# Design review: a minibinder for a Polaribacter adhesin head protein

The target was an auto-transporter adhesin head GIN domain-containing protein from Polaribacter, possibly a single domain of it: MKSLAYFLLIVAFFASITSCQENGIVFPVKQNIEGDFEVVIDGEVFLTNDVSFTVTNQEITITAIKTETNETLILKVDDFSNASFSLEGDENVASYSIEDSASIDIWTTLNATVSRGNIQFSEINFTNNTVSGTFSFIGRNENLGSSKAFSNGSFSNVPRN

The starting binder had 82 residues: DEEEMKKITIFTIYIQISIMRRIRRRISRLERIKRRVRRSGGNPRRRRYRIRRLERQIRRLRFRLRALAANAMLNIELLLDD

Computed backbone of the complex, before any changes:
């Protein structure tokens, strides 16, 4: 169990760093739609258009990035046939990360024993391949012993990656 | 709890890898856009400005990618050095 998980992490890591060619995967030019992603983090606005979602085995992962500040927000839900997801346990998780040259700090709902928040989809558009919805949560950073409140979260017309 | 800390470390690595993949894809897209702008006609001063902006974005993303890779490797080593 551990050995297989570690092996998969190592393989994924090396695959992530080996792209040195221009001949990457060619994606369809249908990505004319730009999504909006915003949330208030402890009173400060996080707003970005650098947002997309992916689907694997009915799991939706929404990733929003602010490259200027090295901030990333990830919303992951399992089985998107539901419209509303409680953020407890390890299947429905929200995470916020900040990184610098030496470290990454993460505030997450991972392994919460009670609900730390909610993600709600208002639209899943199969014609445009976009998702929209709202969210809020309390993330914990166990290493720093701190929490952050993520309020009034929303994402609109987030395109599939 | 040691078991909980291992789960958090594995999740951290997952997050780092996910971000790296996203950054690689974005770099590839920006490189393609840069090639398209370089071949376009029109005002050469405006074209140079657009290319310089794209090059700054690509440099920032490559720096971020290198930093993430180094930190993810450290987390993997910590997990394996149990």
């Amino acid at each position: 169990m551990k050995s297989l998980a570690y092996f998969l992490l190592i393989v994924a890591f090396f695959a992530s760093i080996t792209s040195c060619q221009e001949n990457g995967i060619v994606f369809p030019v249908k990505q004319n739609i730009e999504g909006d992603f915003e949330v208030v983090i402890d009173g400060e606005v996080f707003l970005t258009n650098d947002v997309s979602f992916t689907v694997t085995n009915q799991e939706i992962t929404i990733t929003a990035i602010k490259t200027e500040t090295n901030e990333t927000l990830i919303l992951k839900v399992d089985d998107f046939s539901n419209a509303s997801f409680s953020l407890e346990g390890d299947e429905n998780v929200a995470s916020y990360s900040i990184e610098d040259s030496a470290s990454i700090d993460i505030w997450t709902t991972l392994n919460a024993t009670v609900s730390r928040g909610n993600i709600q989809f208002s639209e899943i558009n199969f014609t445009n391949n976009t998702v929209s919805g709202t969210f809020s949560f309390i993330g914990r950073n166990e290493n720093l012993g701190s929490s952050k409140a993520f309020s009034n979260g929303s994402f609109s017309n987030v395109p599939r990656n | 709890d040691e078991e909980e800390m291992k789960k958090i470390t594995i999740f951290t690595i997952y997050i780092q890898i996910s971000i790296m993949r996203r950054i690689r894809r974005r770099i590839s897209r920006l490189e393609r856009i840069k090639r398209r702008v370089r071949r376009s006609g029109g005002n050469p001063r405006r074209r140079r400005y657009r290319i310089r902006r794209l090059e700054r974005q690509i440099r920032r993303l490559r720096f971020r990618l290198r930093a993430l890779a180094a930190n993810a490797m450290l987390n993997i080593e910590l997990l394996l050095d149990d």

The site covered a face of the target's strands, their adjoining loops and a helix near the N-terminus. All structures and binding outcomes here were computed, not measured. The starting binder, with its two helices, could not be placed confidently on the target.

## The two binder helices

The first step swapped glutamine 16 to asparagine and arginine 64 to leucine, and the result was predicted to bind worse than the start. Neither version had a reliable pose, so contacts could not explain the difference.

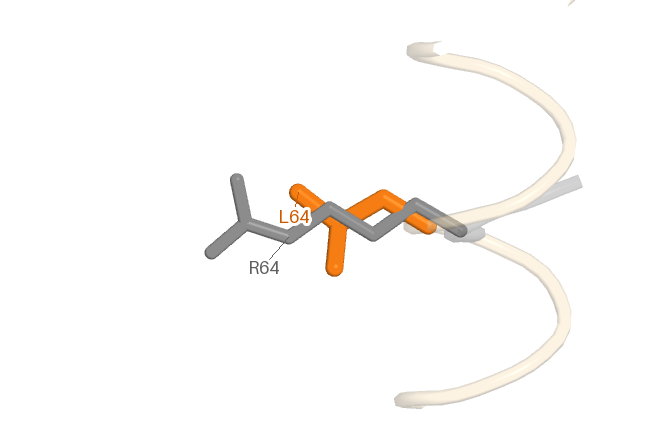
Arginine 64 to leucine, with the old binder laid onto the new pose and no target residue near enough to draw; close-ups show old side chains in gray, new ones in orange and target residues in blue. These views use one predicted model apiece and draw its polar contacts as dashes; only those that persist from model to model count as bonds in the text.

Swapping tyrosine 49 to arginine, in the second helix, left predicted binding about the same. The placement stayed uncertain, and the start remained the current lead.

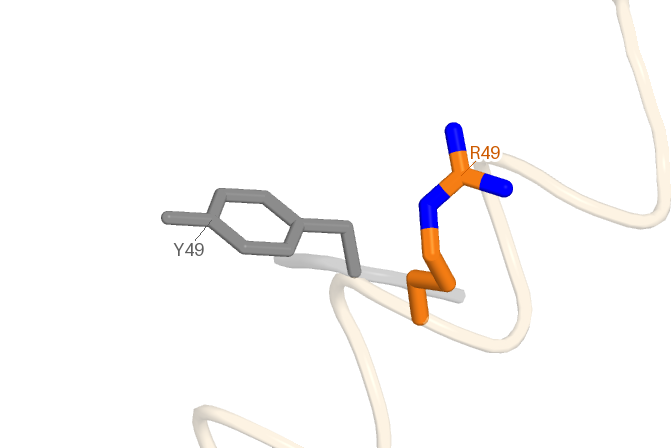
Tyrosine 49 to arginine, with no target residue close enough to show.

Next came isoleucine 15 to valine and arginine 26 to tyrosine, both in the first helix. This design was predicted to bind better and became the current lead. A defined pose emerged, with Val15 against the target's Ile74 and Ile106 and Tyr26 just grazing its Thr67. The smaller valine may have let the helix settle onto the hydrophobic strands, though neither swap was tried alone.

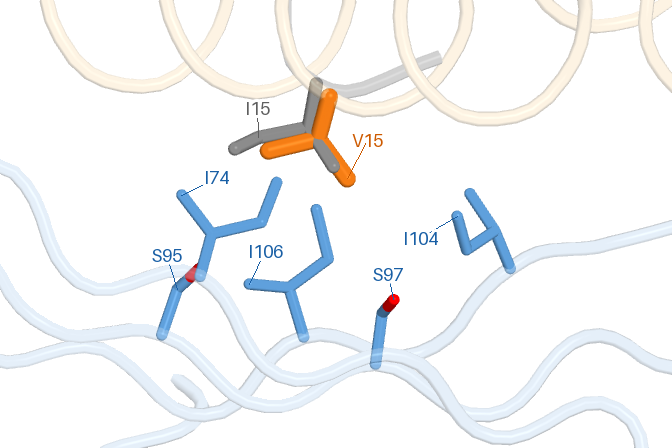
Isoleucine 15 to valine, with target Ile74, Ser95, Ser97, Ile104 and Ile106.

## The edges of the site

With lysine 7 to arginine, arginine 32 to valine and glutamate 77 to histidine, the binder was predicted to bind more weakly, and the swaps were dropped. The pose became uncertain. Lys7 had formed a salt bridge with the target's Asp90, whereas Arg32 had only brushed target Phe27 and Glu77 had no lasting partner. Arginine keeps lysine's charge but changes its shape, so a disturbed bridge was one possible cause.

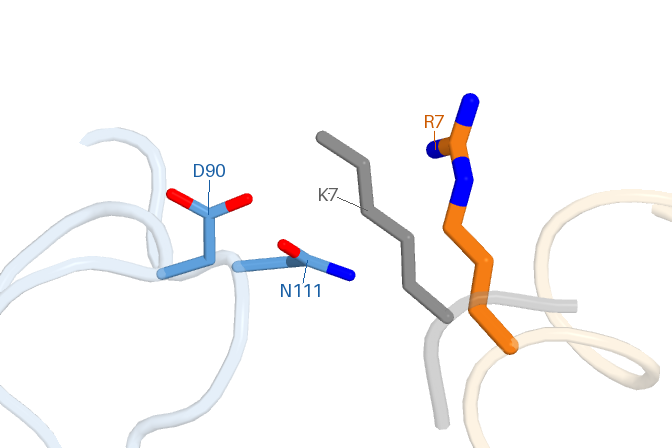
Lysine 7 to arginine, near target Asp90 and Asn111.

Arginine 21 to proline with methionine 73 to glutamate made no real difference to predicted binding, and the current lead stayed. Position 21 lost a faint touch on the target's Ser16, and position 73 stopped packing against target Phe13. Meanwhile, binder Phe63 and Ala67 met target Ser101, perhaps offsetting those losses.

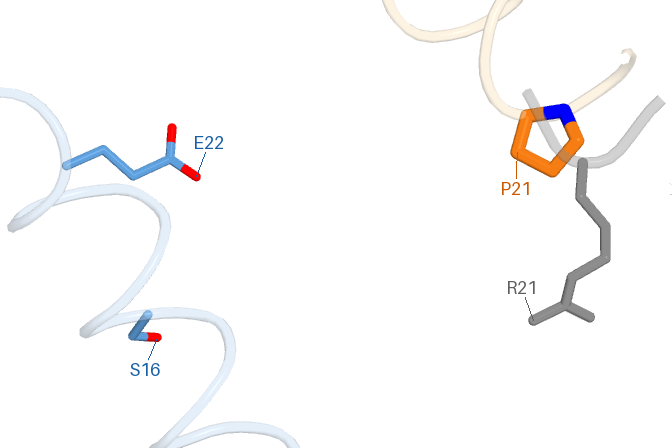
Arginine 21 to proline, near target Ser16 and Glu22.

The following step combined arginine 53 to glutamine, arginine 66 to valine and asparagine 71 to methionine. It was predicted to bind more tightly, and all three swaps were kept. Positions 53 and 66 had no steady partners before or after. Asn71 had hydrogen-bonded to the backbone of the target's Ala102, while Met71 lay against Ala102 and Ser103, where a flexible nonpolar chain could plausibly follow the surface.

Binder Tyr26 and Ala67 also gained packing on target Thr67 and Ser101, respectively, while hydrogen bonds from binder Glu4 to target Asn111 and from binder Arg22 to target Thr63 disappeared. The improvement could not be assigned to one swap.

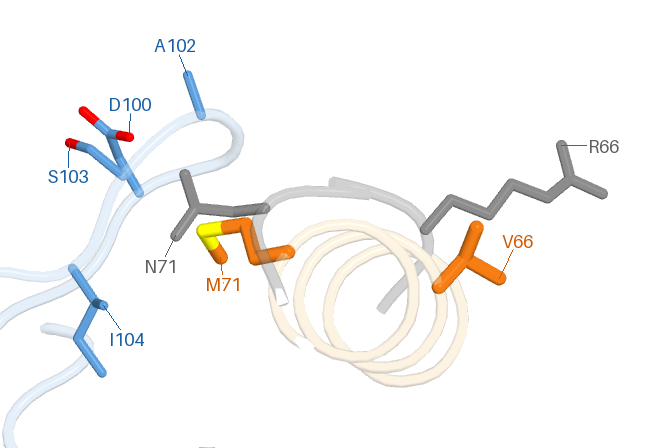
Asparagine 71 to methionine and arginine 66 to valine, with target Asp100, Ala102, Ser103 and Ile104.

Leucine 61 to serine and methionine 71 to tyrosine gave a design predicted to bind far worse, which was discarded. It had no dependable pose. Leu61 had made no steady target contact, but Met71 had rested on the target's Ala102 and Ser103. A rigid ring may have fitted poorly there, or serine may have weakened the second helix.

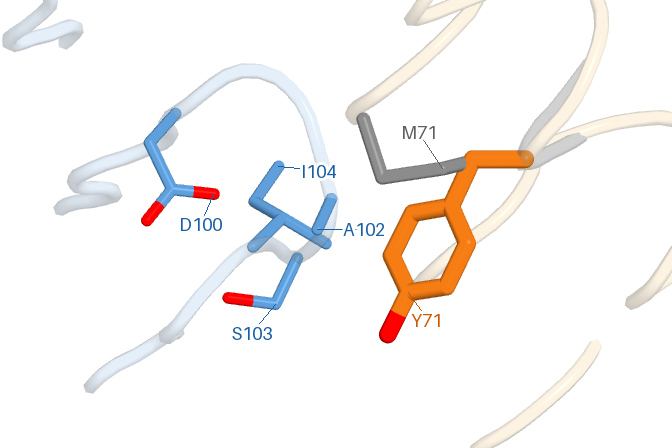
Methionine 71 to tyrosine, with the variant laid onto the earlier pose beside target Asp100, Ala102, Ser103 and Ile104.

## The strand face and its flanks

After the single swap of phenylalanine 11 to proline, the binder was predicted to bind far more weakly, so Phe11 stayed. Its ring had covered the target's Val93, Ser95 and Leu110. Proline removes that broad surface and cannot donate a helical backbone hydrogen bond, and either effect could explain why the pose was lost.

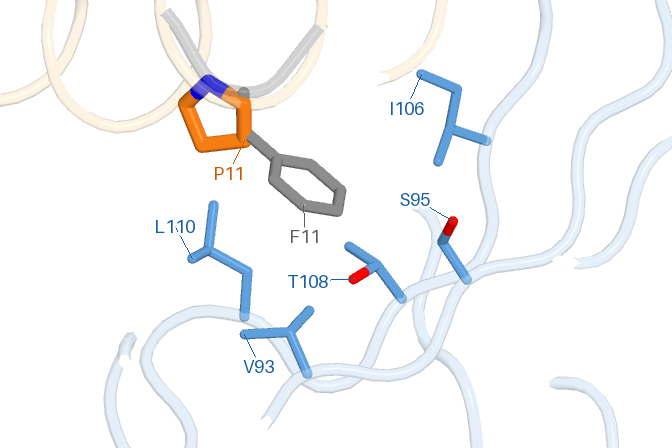
Phenylalanine 11 to proline, overlaid on the earlier pose with target Val93, Ser95, Ile106, Thr108 and Leu110.

Tyrosine 14 to valine was also predicted to bind much worse and was set aside. Tyr14 had hydrogen-bonded to the target's Thr61 and leaned on its Lys76. Valine has neither the hydroxyl nor the reach of the ring, and the variant could not be placed reliably.

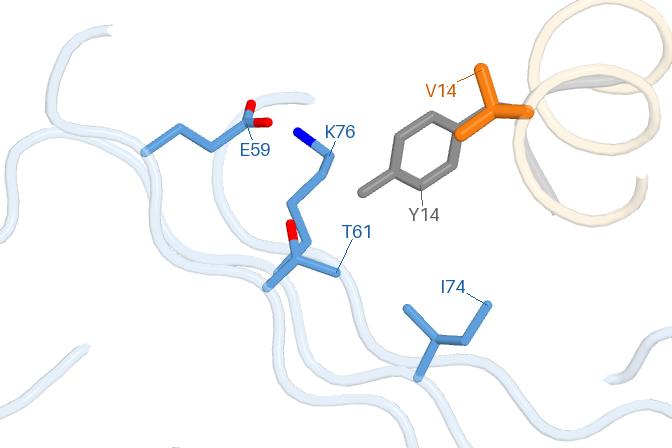
Tyrosine 14 to valine, overlaid on the earlier pose with target Glu59, Thr61, Ile74 and Lys76.

The next step swapped glutamate 4 to tyrosine, leucine 61 to isoleucine and arginine 64 to tyrosine. Predicted binding was far weaker, and none was kept. Glu4 had rested against the target's Asn111, and Leu61 had lacked a steady partner. Arg64 had packed against and hydrogen-bonded to target Asn70 while forming a salt bridge with Glu99. Tyrosine cannot supply that charge, a plausible but unisolated reason for the loss of a defined pose.

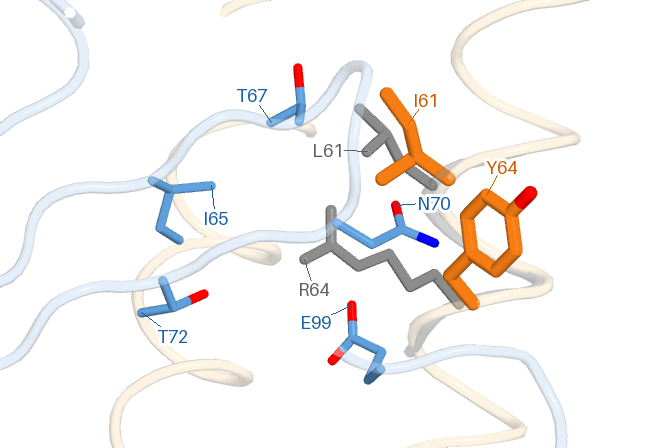
Arginine 64 to tyrosine and leucine 61 to isoleucine, overlaid on the earlier pose with target Ile65, Thr67, Asn70, Thr72 and Glu99.

With tyrosine 14 to phenylalanine, the design was predicted to bind better and became the current lead. The hydrogen bond to the target's Thr61 went, but the ring packed against both Thr61 and Lys76. Binder Arg32 also gained a salt bridge to target Glu22, and Met73 gained contact with target Phe13. Taken with the valine result, this suggested that the ring mattered and the hydroxyl was dispensable.

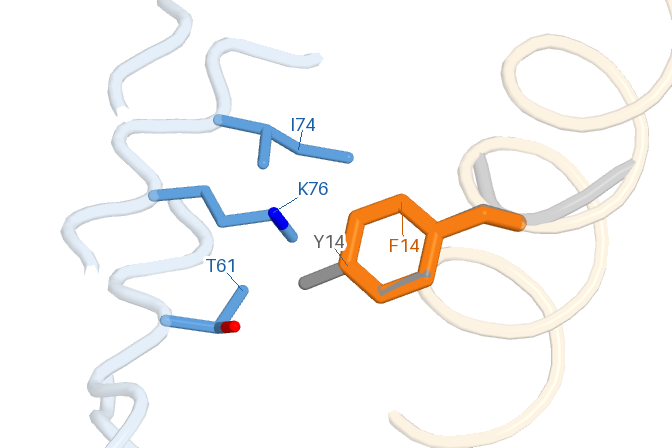
Tyrosine 14 to phenylalanine, with the old binder laid onto the new pose beside target Thr61, Ile74 and Lys76.

Isoleucine 8 to methionine yielded a design predicted to bind more tightly, and it was carried forward. Ile8 had only skimmed the target's Leu110 and Asn111, whereas Met8 settled against Ile106, Thr108 and Leu110. The longer, unbranched chain probably reached a largely nonpolar patch that isoleucine could not.

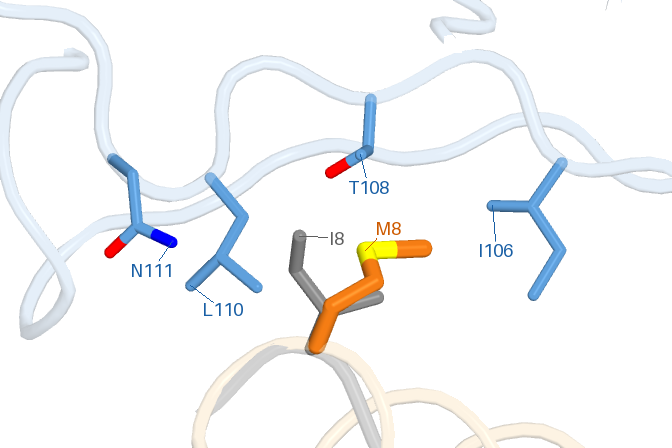
Isoleucine 8 to methionine, with target Ile106, Thr108, Leu110 and Asn111.

## Along both helices

Arginine 21 to tyrosine, alanine 67 to phenylalanine and leucine 80 to phenylalanine were together predicted to bind far worse and were dropped. No clear pose remained. Arg21 had held no steady contact, and Leu80 had just reached the target's Tyr6 and Leu9. Ala67 had sat against target Ser101, so crowding by a ring there was a reasonable suspicion, though all three swaps added aromatics.

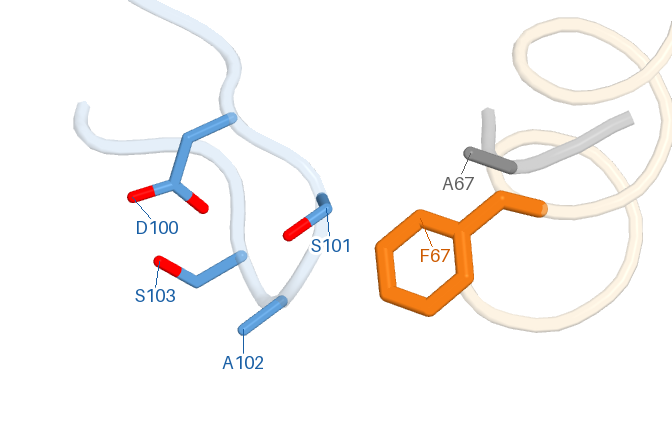
Alanine 67 to phenylalanine, with target Asp100, Ser101, Ala102 and Ser103.

Swapping isoleucine 19 to threonine and isoleucine 33 to glutamine produced a new current lead, predicted to bind better. Ile19 had packed against the target's Thr72, and Thr19 hydrogen-bonded to it, keeping a branched shape while offering a polar partner. Position 33 had no steady contact either way, and binder Arg22 gained packing on target Ser52. The hydrogen bond may have helped, but its share was not separated.

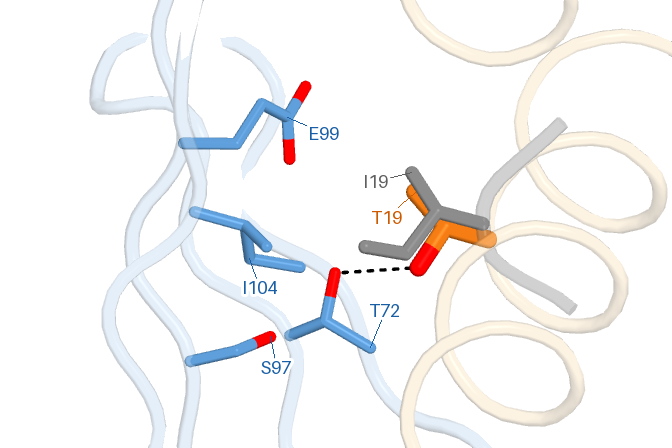
Isoleucine 19 to threonine, with target Thr72, Ser97, Glu99 and Ile104.

For lysine 7 to leucine, leucine 61 to methionine and methionine 71 to serine, the prediction was much weaker binding, and the current lead stood. Lys7 had packed against and salt-bridged to the target's Asp90, Leu61 by now lay on target Thr67, and Met71 covered target Ala102 and Ser103. The variant had no reliable pose, perhaps because it gave up both charge and packing surface.

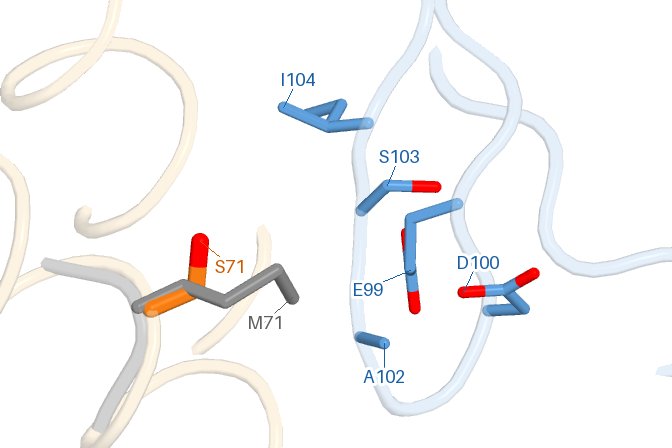
Methionine 71 to serine, overlaid on the earlier pose with target Glu99, Asp100, Ala102, Ser103 and Ile104.

## The whole interface

The best design was the one that added Thr19 and Gln33. It had a confident modelled interface and was predicted to bind far better than the start.

Its sequence was: DEEEMKKMTIFTIFVQISTMRRIRRYISRLERQKRRVRRSGGNPRRRRYRIRQLERQIRRLRFRLVALAAMAMLNIELLLDD

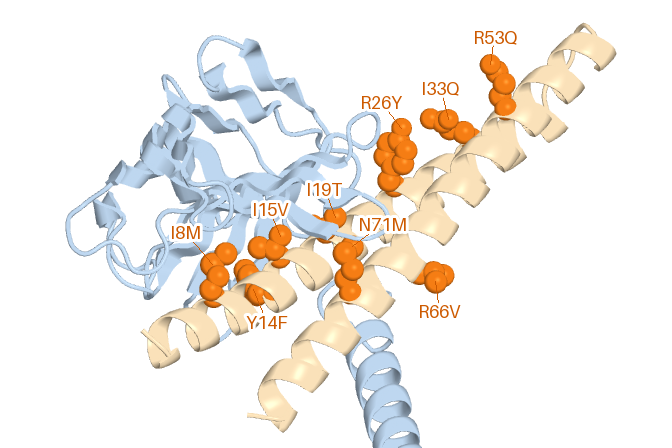
The final complex, with the target in pale blue, the binder in pale orange and side chains that differ from the start as orange spheres.

The predictions favored a nonpolar first-helix face on the target's strands. The clearest evidence supported a long, flexible Met8 reaching target Ile106, Thr108 and Leu110, and a Phe14 ring against target Thr61, Ile74 and Lys76. Binder Phe11 covered target Val93, Ser95 and Leu110, with compact Val15 on target Ile74 and Ile106. Proline at 11 and valine at 14 were the clearest swaps to avoid.

Around this core, the models favored polar partners: binder Lys7 for target Asp90, Thr19 for Thr72, Arg22 for Ser52 and Asn161, Arg29 for Asp50, and Arg64 for Asn70 and Glu99. Binder Tyr26 and Leu61 packed on target Thr67, while small Ala67 and flexible Met71 fitted along target Ser101 to Ser103. Replacing Lys7, Leu61 or Arg64, enlarging Ala67, or putting tyrosine or serine at 71 all accompanied weaker predicted binding, although each was tried only alongside other swaps.